Biochemist: The target is a TfoX C-terminal domain-containing protein: MSQLTNLPNIGKILEKQLNTVGIKTIEDLKEIGSKEAWLKIREIDDSACYNRLCGLEGAIQNIRWFDLSDKDKKDLKDFYQFCK

The starting nanobody is: QVQLQESGGGLVQAGGSLRLSCAASGSIDGIIIVGWYRQAPGKLRELVAAIYYTGFAFYADSVKGRFTISRDNAKNTVYLQMNSLKAEDTAVYYCNALQSTSTESTNYWGQGTQVTVSS

The two are predicted to dock like this:
Amino acid sequence: MSQLTNLPNIGKILEKQLNTVGIKTIEDLKEIGSKEAWLKIREIDDSACYNRLCGLEGAIQNIRWFDLSDKDKKDLKDFYQFCK
Amino acid sequence: QVQLQESGGGLVQAGGSLRLSCAASGSIDGIIIVGWYRQAPGKLRELVAAIYYTGFAFYADSVKGRFTISRDNAKNTVYLQMNSLKAEDTAVYYCNALQSTSTESTNYWGQGTQVTVSS
């Protein structure tokens, strides 16, 4: 059983995807980080988007994705642009 | 603009090693991520490894523990050390660099270098 849906931005669909790729707890997610988690999810869901990447980082920081700092959003956007 | 020159590809036996280089020249200010993609015949181009200007690196699961990306800022060059090579690593390897400004980001691509792993 996972506690991931207690985090902001993580619903049941995203929790299932995270579980599928071996990420089951907030500690797992924090250890791997938003970028690596997103890459793993993209391998099973090619519709993974920038907003999902922001959602994962927000969950790690325990804030809603739209409350991420401008610096963090730009960093994630550059990562997304590089990887897409 | 930015020009990327790959080198170091070639033919190698399985279990062997190669080191790829990607040298950047031109208007290189603002390059924040450099990395490698590869494309095997009949397959989509896939991310292999990348490194941030800060030194943070990330890798595809298929190469973790075997490949190491590093950079030499004095030479504006990024290296991909490929160890324990497998036939599955056979592909054309492309260098990619992301140049980022406050308003937009641009990817630059090298022309590719062939890596062939024989069994």
């Amino acid at each position: 059983m996972s506690q991931l849906t207690n985090l902001p931005n993580i619903g049941k669909i995203l929790e299932k995807q995270l579980n599928t790729v071996g990420i089951k707890t907030i500690e797992d997610l924090k250890e791997i980080g938003s970028k690596e988690a997103w890459l793993k999810i993209r391998e099973i869901d090619d519709s993974a988007c920038y907003n999902r990447l922001c959602g994962l980082e927000g969950a790690i920081q325990n804030i809603r994705w739209f409350d991420l700092s401008d610096k963090d959003k730009k960093d994630l956007k550059d990562f997304y642009q590089f990887c897409k | 603009q930015v020009q990327l020159q790959e080198s170091g590809g070639g033919l190698v036996q399985a279990g062997g090693s190669l080191r790829l280089s990607c040298a950047a020249s031109g208007s290189i200010d603002g390059i924040i991520i450099v990395g490698w993609y590869r494309q095997a015949p009949g397959k989509l181009r896939e991310l292999v490894a990348a490194i941030y200007y800060t030194g943070f690196a990330f890798y595809a699961d298929s190469v973790k523990g075997r490949f190491t990306i590093s950079r030499d800022n004095a030479k504006n060059t990024v290296y991909l050390q490929m160890n324990s090579l497998k036939a599955e690593d056979t592909a054309v390897y492309y260098c990619n660099a992301l140049q980022s400004t406050s308003t937009e980001s641009t990817n630059y691509w090298g022309q590719g270098t062939q890596v062939t792993v024989s069994s």

Structural biologist: All structures here are computer models, and the binding effects are predicted from them rather than measured.

Biochemist: Numbering sequentially along each chain, binder Y59 in CDR2 grazes target E36. Following Y59V, how does binding compare with our reference, the starting design?

Structural biologist: It is predicted to be comparable, so the reference stays. Valine makes no lasting contact, and binder F58 leaves target C83.

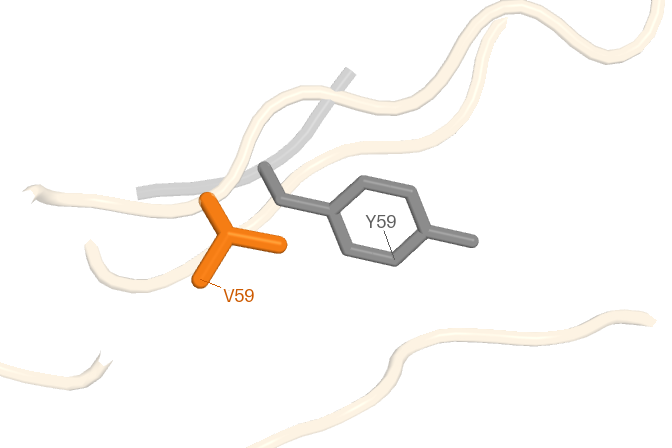
Y59V, with no target residue near enough to draw; close-ups show old side chains gray, new ones orange and target residues blue. These views use one predicted model apiece and draw its polar contacts as dashes; the text goes by what most predictions agree on, which may be fewer bonds.

Biochemist: Binder T101 in CDR3 hydrogen-bonds through its backbone to target K74. Changing it alongside Y59, does Y59D/T101S weaken the interaction?

Structural biologist: Yes, predicted binding weakens. Serine keeps the backbone bond and aspartate has no stable partner, while binder K64 loses its salt bridge to target E36 and binder L98 leaves target Q81. Neither substitution can be blamed alone.

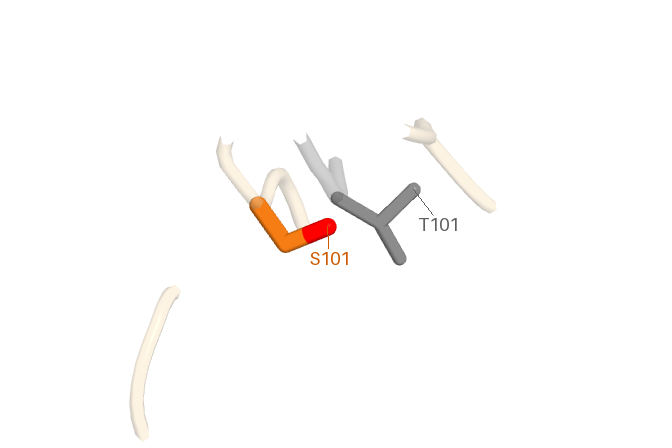
T101S, with no target residue near enough to draw.

Biochemist: Binder S100 in CDR3 hydrogen-bonds to target K74 and D78. What is the expected effect of S100K?

Structural biologist: It is expected to diminish binding greatly, and no reliable pose emerges. A long, positive side chain may fit poorly beside target K74.

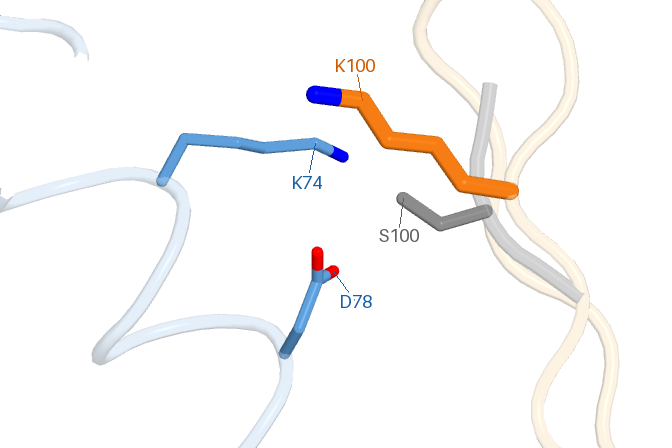
S100K laid onto the earlier pose, with target K74 and D78.

Biochemist: Binder G35 in CDR1 lightly touches target F82. Would binding be better or worse after G35V?

Structural biologist: Far worse, by prediction, with no convincing placement of the binder. Glycine probably leaves room for the target's ring that valine takes away.

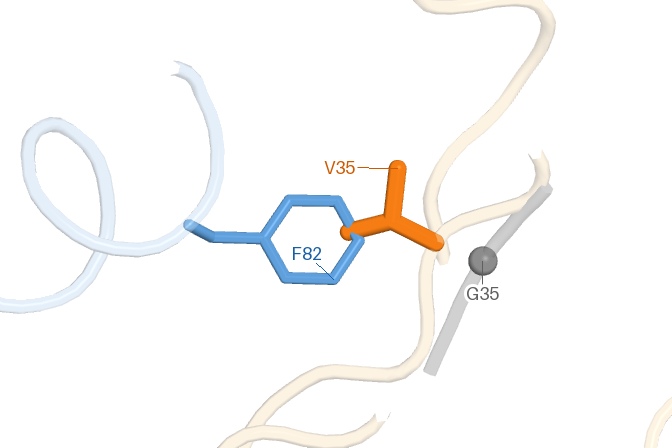
G35V laid onto the earlier pose, with target F82.

Biochemist: Binder F56 in CDR2 has no persistent target contact. Does F56Y make the binder less effective?

Structural biologist: No, it is predicted to bind more effectively and becomes the reference. Tyrosine brushes target K35 and E36. Its hydroxyl may suit those charged neighbours, though such light contacts explain little.

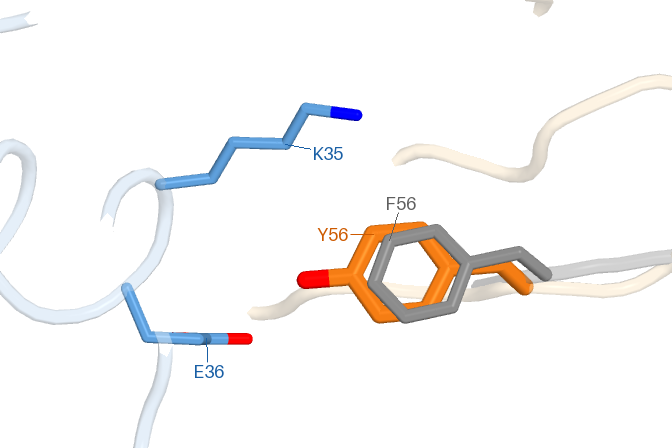
F56Y, with target K35 and E36.

Biochemist: Binder Y52 in CDR2 hydrogen-bonds to target K35. What is the expected outcome of Y52E relative to the reference?

Structural biologist: Likely improved, and it is carried forward. Glutamate forms a salt bridge with target K35, which may outweigh repulsion from nearby target D75. Binder I33 gains packing against target F79 and binder Y56 a hydrogen bond to target E36, although binder F58 leaves target F82 and C83.

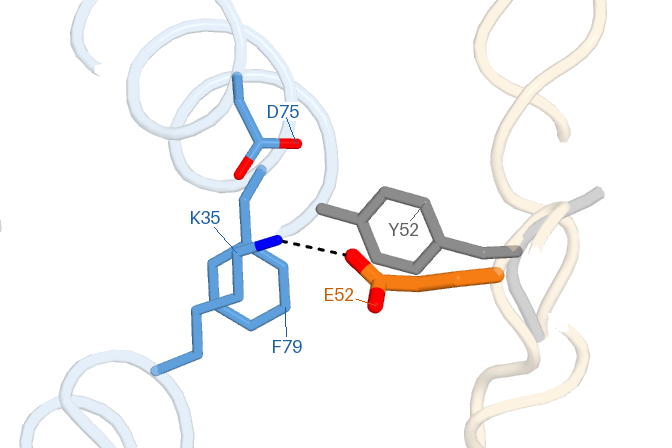
Y52E, with target K35, D75 and F79.

Biochemist: Binder E52 now pairs with target K35, close to target D75. How does E52L compare with the reference?

Structural biologist: It binds better in the model and becomes the reference. The pose shifts, and leucine lies against target K35, E36 and F79. Binder T54 replaces Y56 in hydrogen-bonding to target E36, and binder L47 reaches target C83. The aromatic ring and the carbon stems of the charged residues seem to offer a nonpolar surface worth more than the salt bridge.

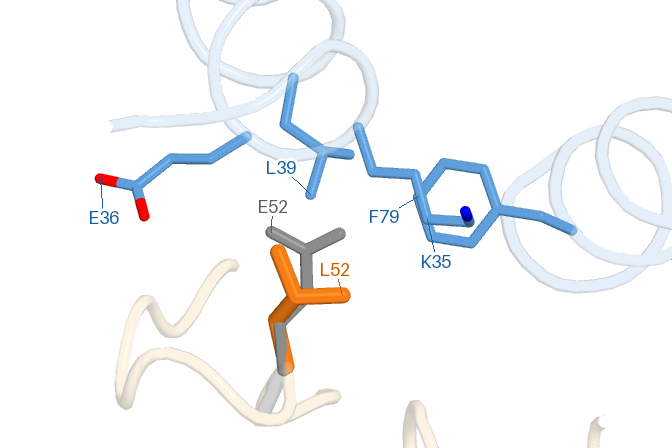
E52L, with the old binder laid onto the new pose beside target K35, E36, L39 and F79.

Biochemist: Binder S102 in CDR3 skims target K71. Does S102A weaken the interaction?

Structural biologist: No, predicted binding is essentially unaffected, and serine stays. Alanine skims the same lysine, suggesting that the hydroxyl contributes little.

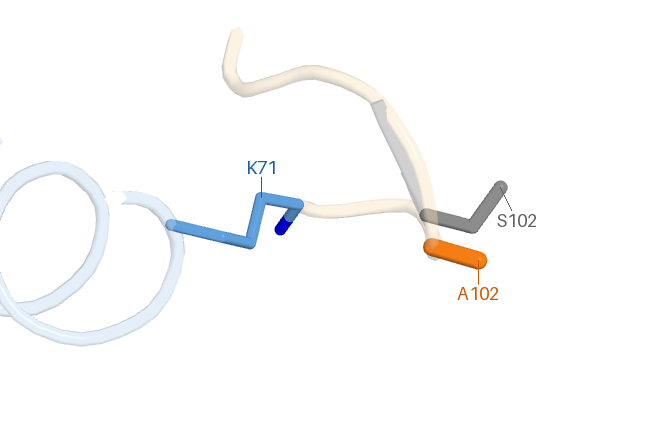
S102A, with target K71.

Biochemist: Binder D29 in CDR1 has no regular partner, while S105 in CDR3 rests against target D78 and hydrogen-bonds to it. What should D29S/S105T do?

Structural biologist: It is expected to have no real effect and is not kept. Binder S29 remains unengaged, and threonine retains the packing without the hydrogen bond, so that bond may be dispensable.

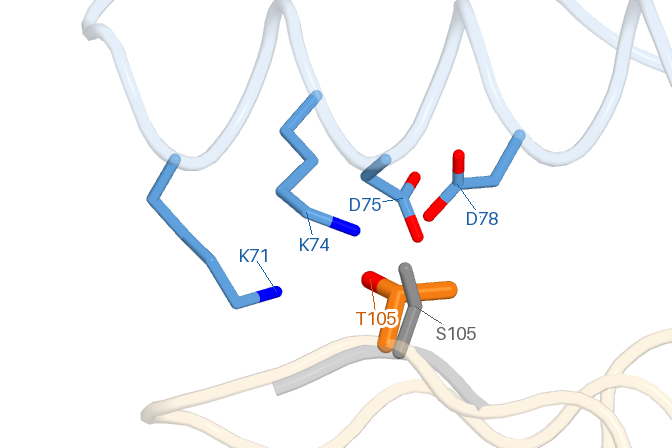
S105T, with target K71, K74, D75 and D78.

Biochemist: In CDR3, binder N96 contacts target F82, and binder S100 now hydrogen-bonds to target D75. Better or worse after N96S/S100N?

Structural biologist: Better, according to the prediction, and both join the reference. Serine still contacts target F82, while asparagine packs against target D75 without the hydrogen bond. These contacts don't explain the gain, and the round cannot separate the two substitutions.

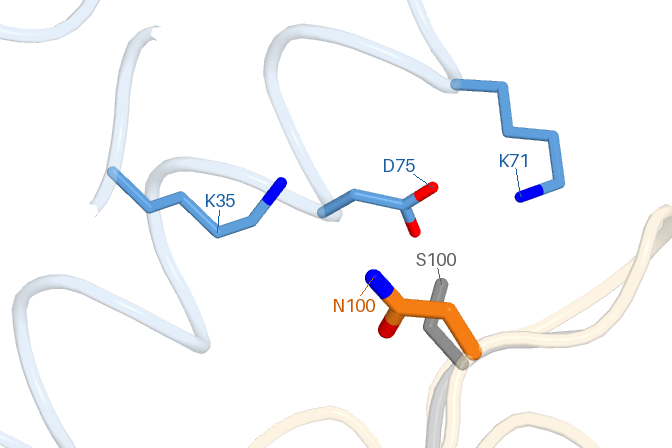
S100N, with target K35, K71 and D75.

Biochemist: Binder G35 still just reaches target F82. Does G35Y make the binder less effective?

Structural biologist: Yes, far less effective in the prediction, which finds no dependable pose. As with valine, crowding around target F82 is the likely cause.

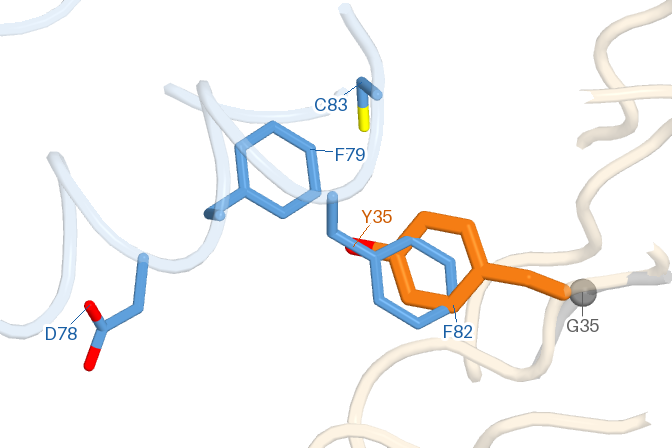
G35Y laid onto the earlier pose, with target D78, F79, F82 and C83.

Biochemist: Binder Y56 now lies across target E36, L39 and K40. What is the expected outcome of the reversal, Y56F?

Structural biologist: Likely comparable, so tyrosine stays. Phenylalanine covers the same residues, though binder K64 loses a salt bridge to target E43. In this pose the ring apparently suffices, so tyrosine's earlier advantage may have depended on its surroundings.

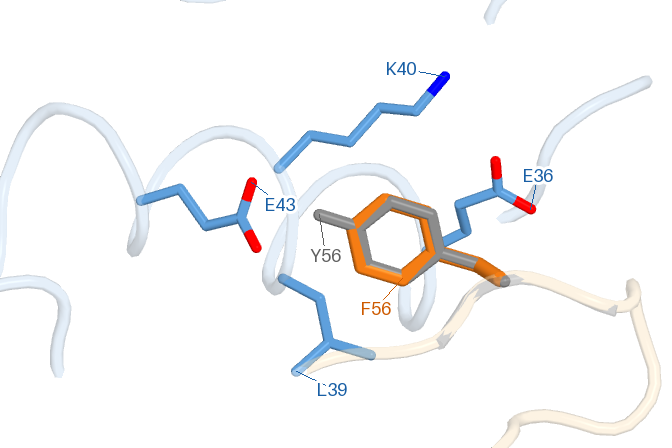
Y56F, with target E36, L39, K40 and E43.

Biochemist: Back at binder G35, with its faint contact to target F82, how does G35R compare with the reference?

Structural biologist: It is predicted to bind far worse, without a trustworthy pose. Branched, aromatic and charged replacements all fare alike, which points to a lack of space.

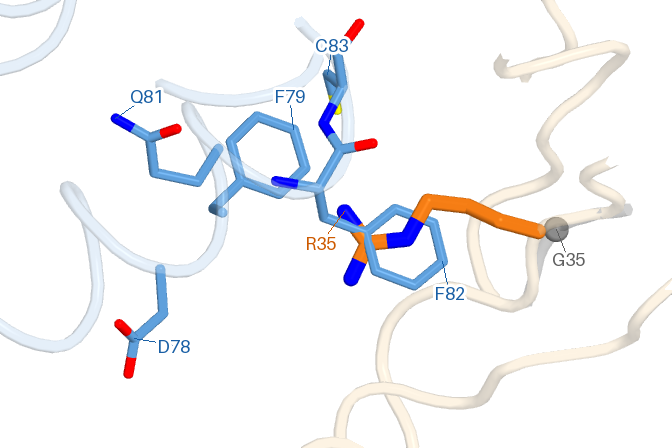
G35R laid onto the earlier pose, with target D78, F79, Q81, F82 and C83.

Biochemist: Binder S102 remains in glancing contact with target K71. Does S102E weaken the interaction?

Structural biologist: No, modelled binding is essentially unchanged, and so is the reference. Glutamate only grazes the lysine, with no salt bridge. Placing an opposite charge nearby is apparently not enough.

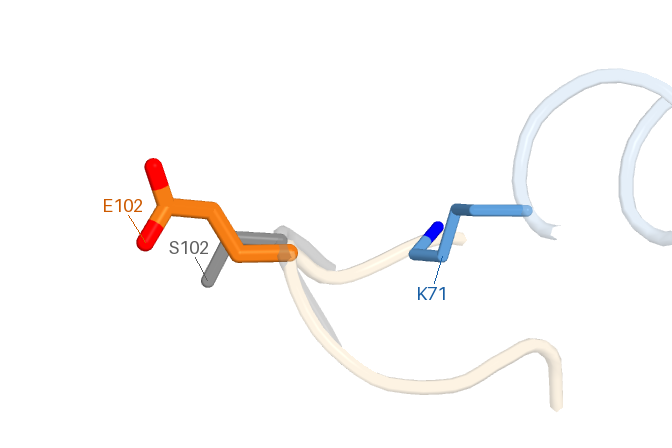
S102E, with target K71.

Biochemist: Binder L98 in CDR3 sits against target D78, F79 and F82. What is the expected effect of L98W?

Structural biologist: It is expected to diminish binding. Tryptophan keeps those partners and adds target K35 and D75, but binder I33 loses target F79 and binder L47 loses target F82. Binder N100 also trades packing for a hydrogen bond to target D75. The large ring probably gains its reach at its neighbours' expense.

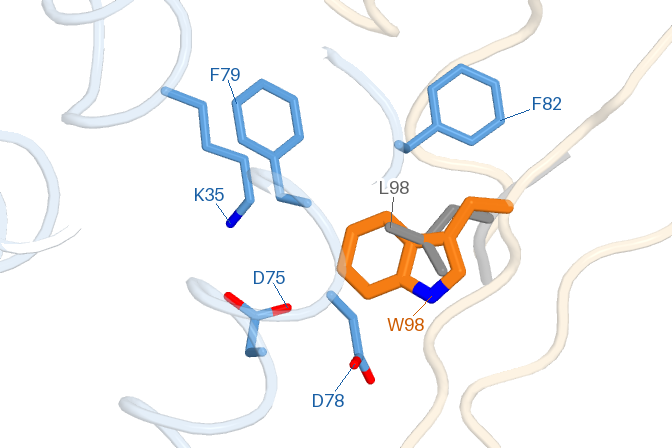
L98W, with target K35, D75, D78, F79 and F82.

Biochemist: In CDR2, binder T54 hydrogen-bonds to target E36, and binder F58 contacts target L39 and C83. Would T54I/F58D bind better or worse?

Structural biologist: Worse, the model suggests. Isoleucine loses the hydrogen bond and merely brushes target I32 and E36. Aspartate keeps target L39 and forms a salt bridge with target R42, but loses target C83 and approaches the negative target E43. Either substitution could be responsible.

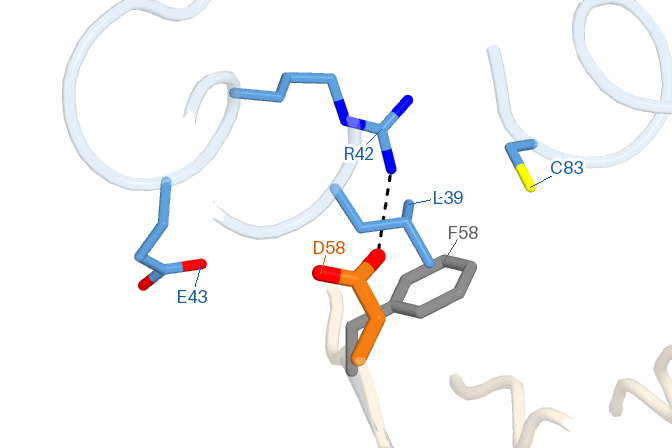
F58D, with target L39, R42, E43 and C83.

Biochemist: Binder L52 rests against target K35, E36 and F79, and binder N100 against target D75. Does L52Y/N100Y make the binder less effective?

Structural biologist: Yes, much less effective, by prediction. The pose shifts, with binder Y52 hydrogen-bonding to target K35 and D75, and binder Y100 to target D78. Binder I32 and I33 move from target K35 and F79, respectively, to target D78. Together the bulky rings may displace a better fit, despite their new bonds.

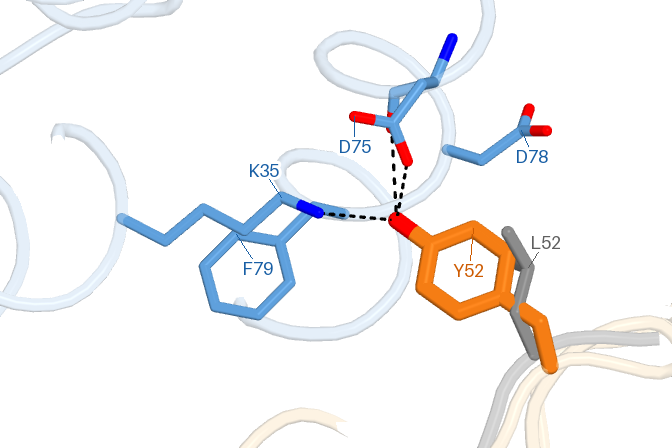
L52Y, with the old binder laid onto the new pose beside target K35, D75, D78 and F79.

Biochemist: The reference keeps binder L52 on that same patch, while T103 in CDR3 grazes target K71. What outcome is expected for L52I/T103A?

Structural biologist: Likely comparable, so neither is kept. Isoleucine holds leucine's partners and adds target L39, and alanine still grazes the lysine. Either aliphatic shape seems to suit position 52.

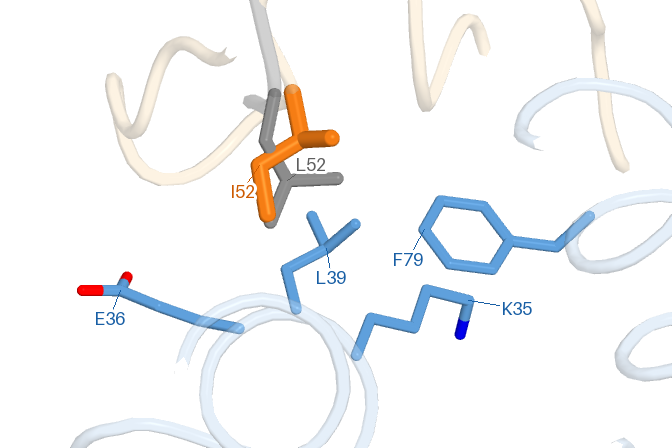
L52I, with target K35, E36, L39 and F79.

Biochemist: Binder V34 in CDR1 scarcely reaches target F82, while binder S96 packs against it. Following V34K/S96R, how does binding compare?

Structural biologist: It is predicted to be comparable, and the reference stands. Each new residue meets target F82 much as before, although binder L47 loses that contact. These positions seem to have room for long side chains that position 35 lacks.

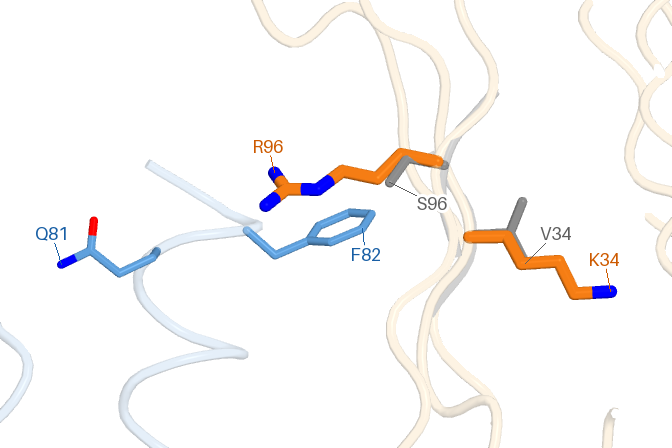
V34K/S96R, with target Q81 and F82.

Biochemist: Which design is best overall?

Structural biologist: The one carrying Y52L/F56Y/N96S/S100N. It is predicted to bind far better than the start, with a confidently modelled interface: QVQLQESGGGLVQAGGSLRLSCAASGSIDGIIIVGWYRQAPGKLRELVAAILYTGYAFYADSVKGRFTISRDNAKNTVYLQMNSLKAEDTAVYYCSALQNTSTESTNYWGQGTQVTVSS

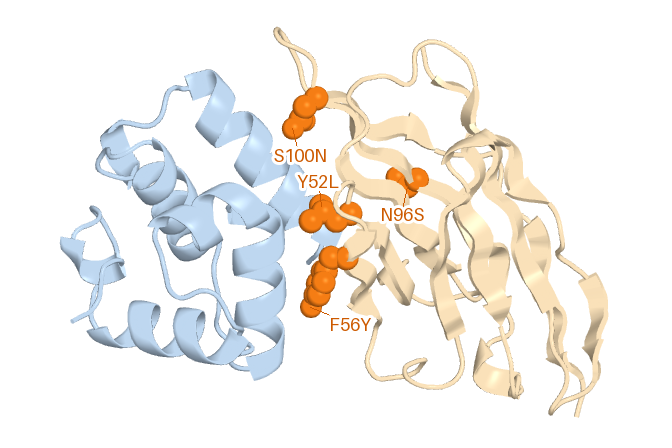
The final complex, with the target pale blue, the binder pale orange and side chains that differ from the start as orange spheres.

Biochemist: What does this target want from a binder?

Structural biologist: The predictions favor snug, largely nonpolar packing around the target's helical F79 and F82. Binder I33, L47 and L98 supply it, along with framework Y37, which also hydrogen-bonds to the backbone of target F82. They favor glycine at binder position 35, leucine or isoleucine at 52, and an aromatic ring at 56 across target E36, L39 and K40.

Support for binder T54 as a hydrogen-bond donor, F58 as a packing ring, and the compact, polar S96 and N100 comes from paired substitutions, so it is less certain. Binder position 102 appears tolerant.

They argue against adding a side chain at binder position 35, tryptophan at 98, lysine at 100, and tyrosines at 52 and 100 together. Extra hydrogen bonds or salt bridges do not reliably improve predicted binding when they come at the cost of packing.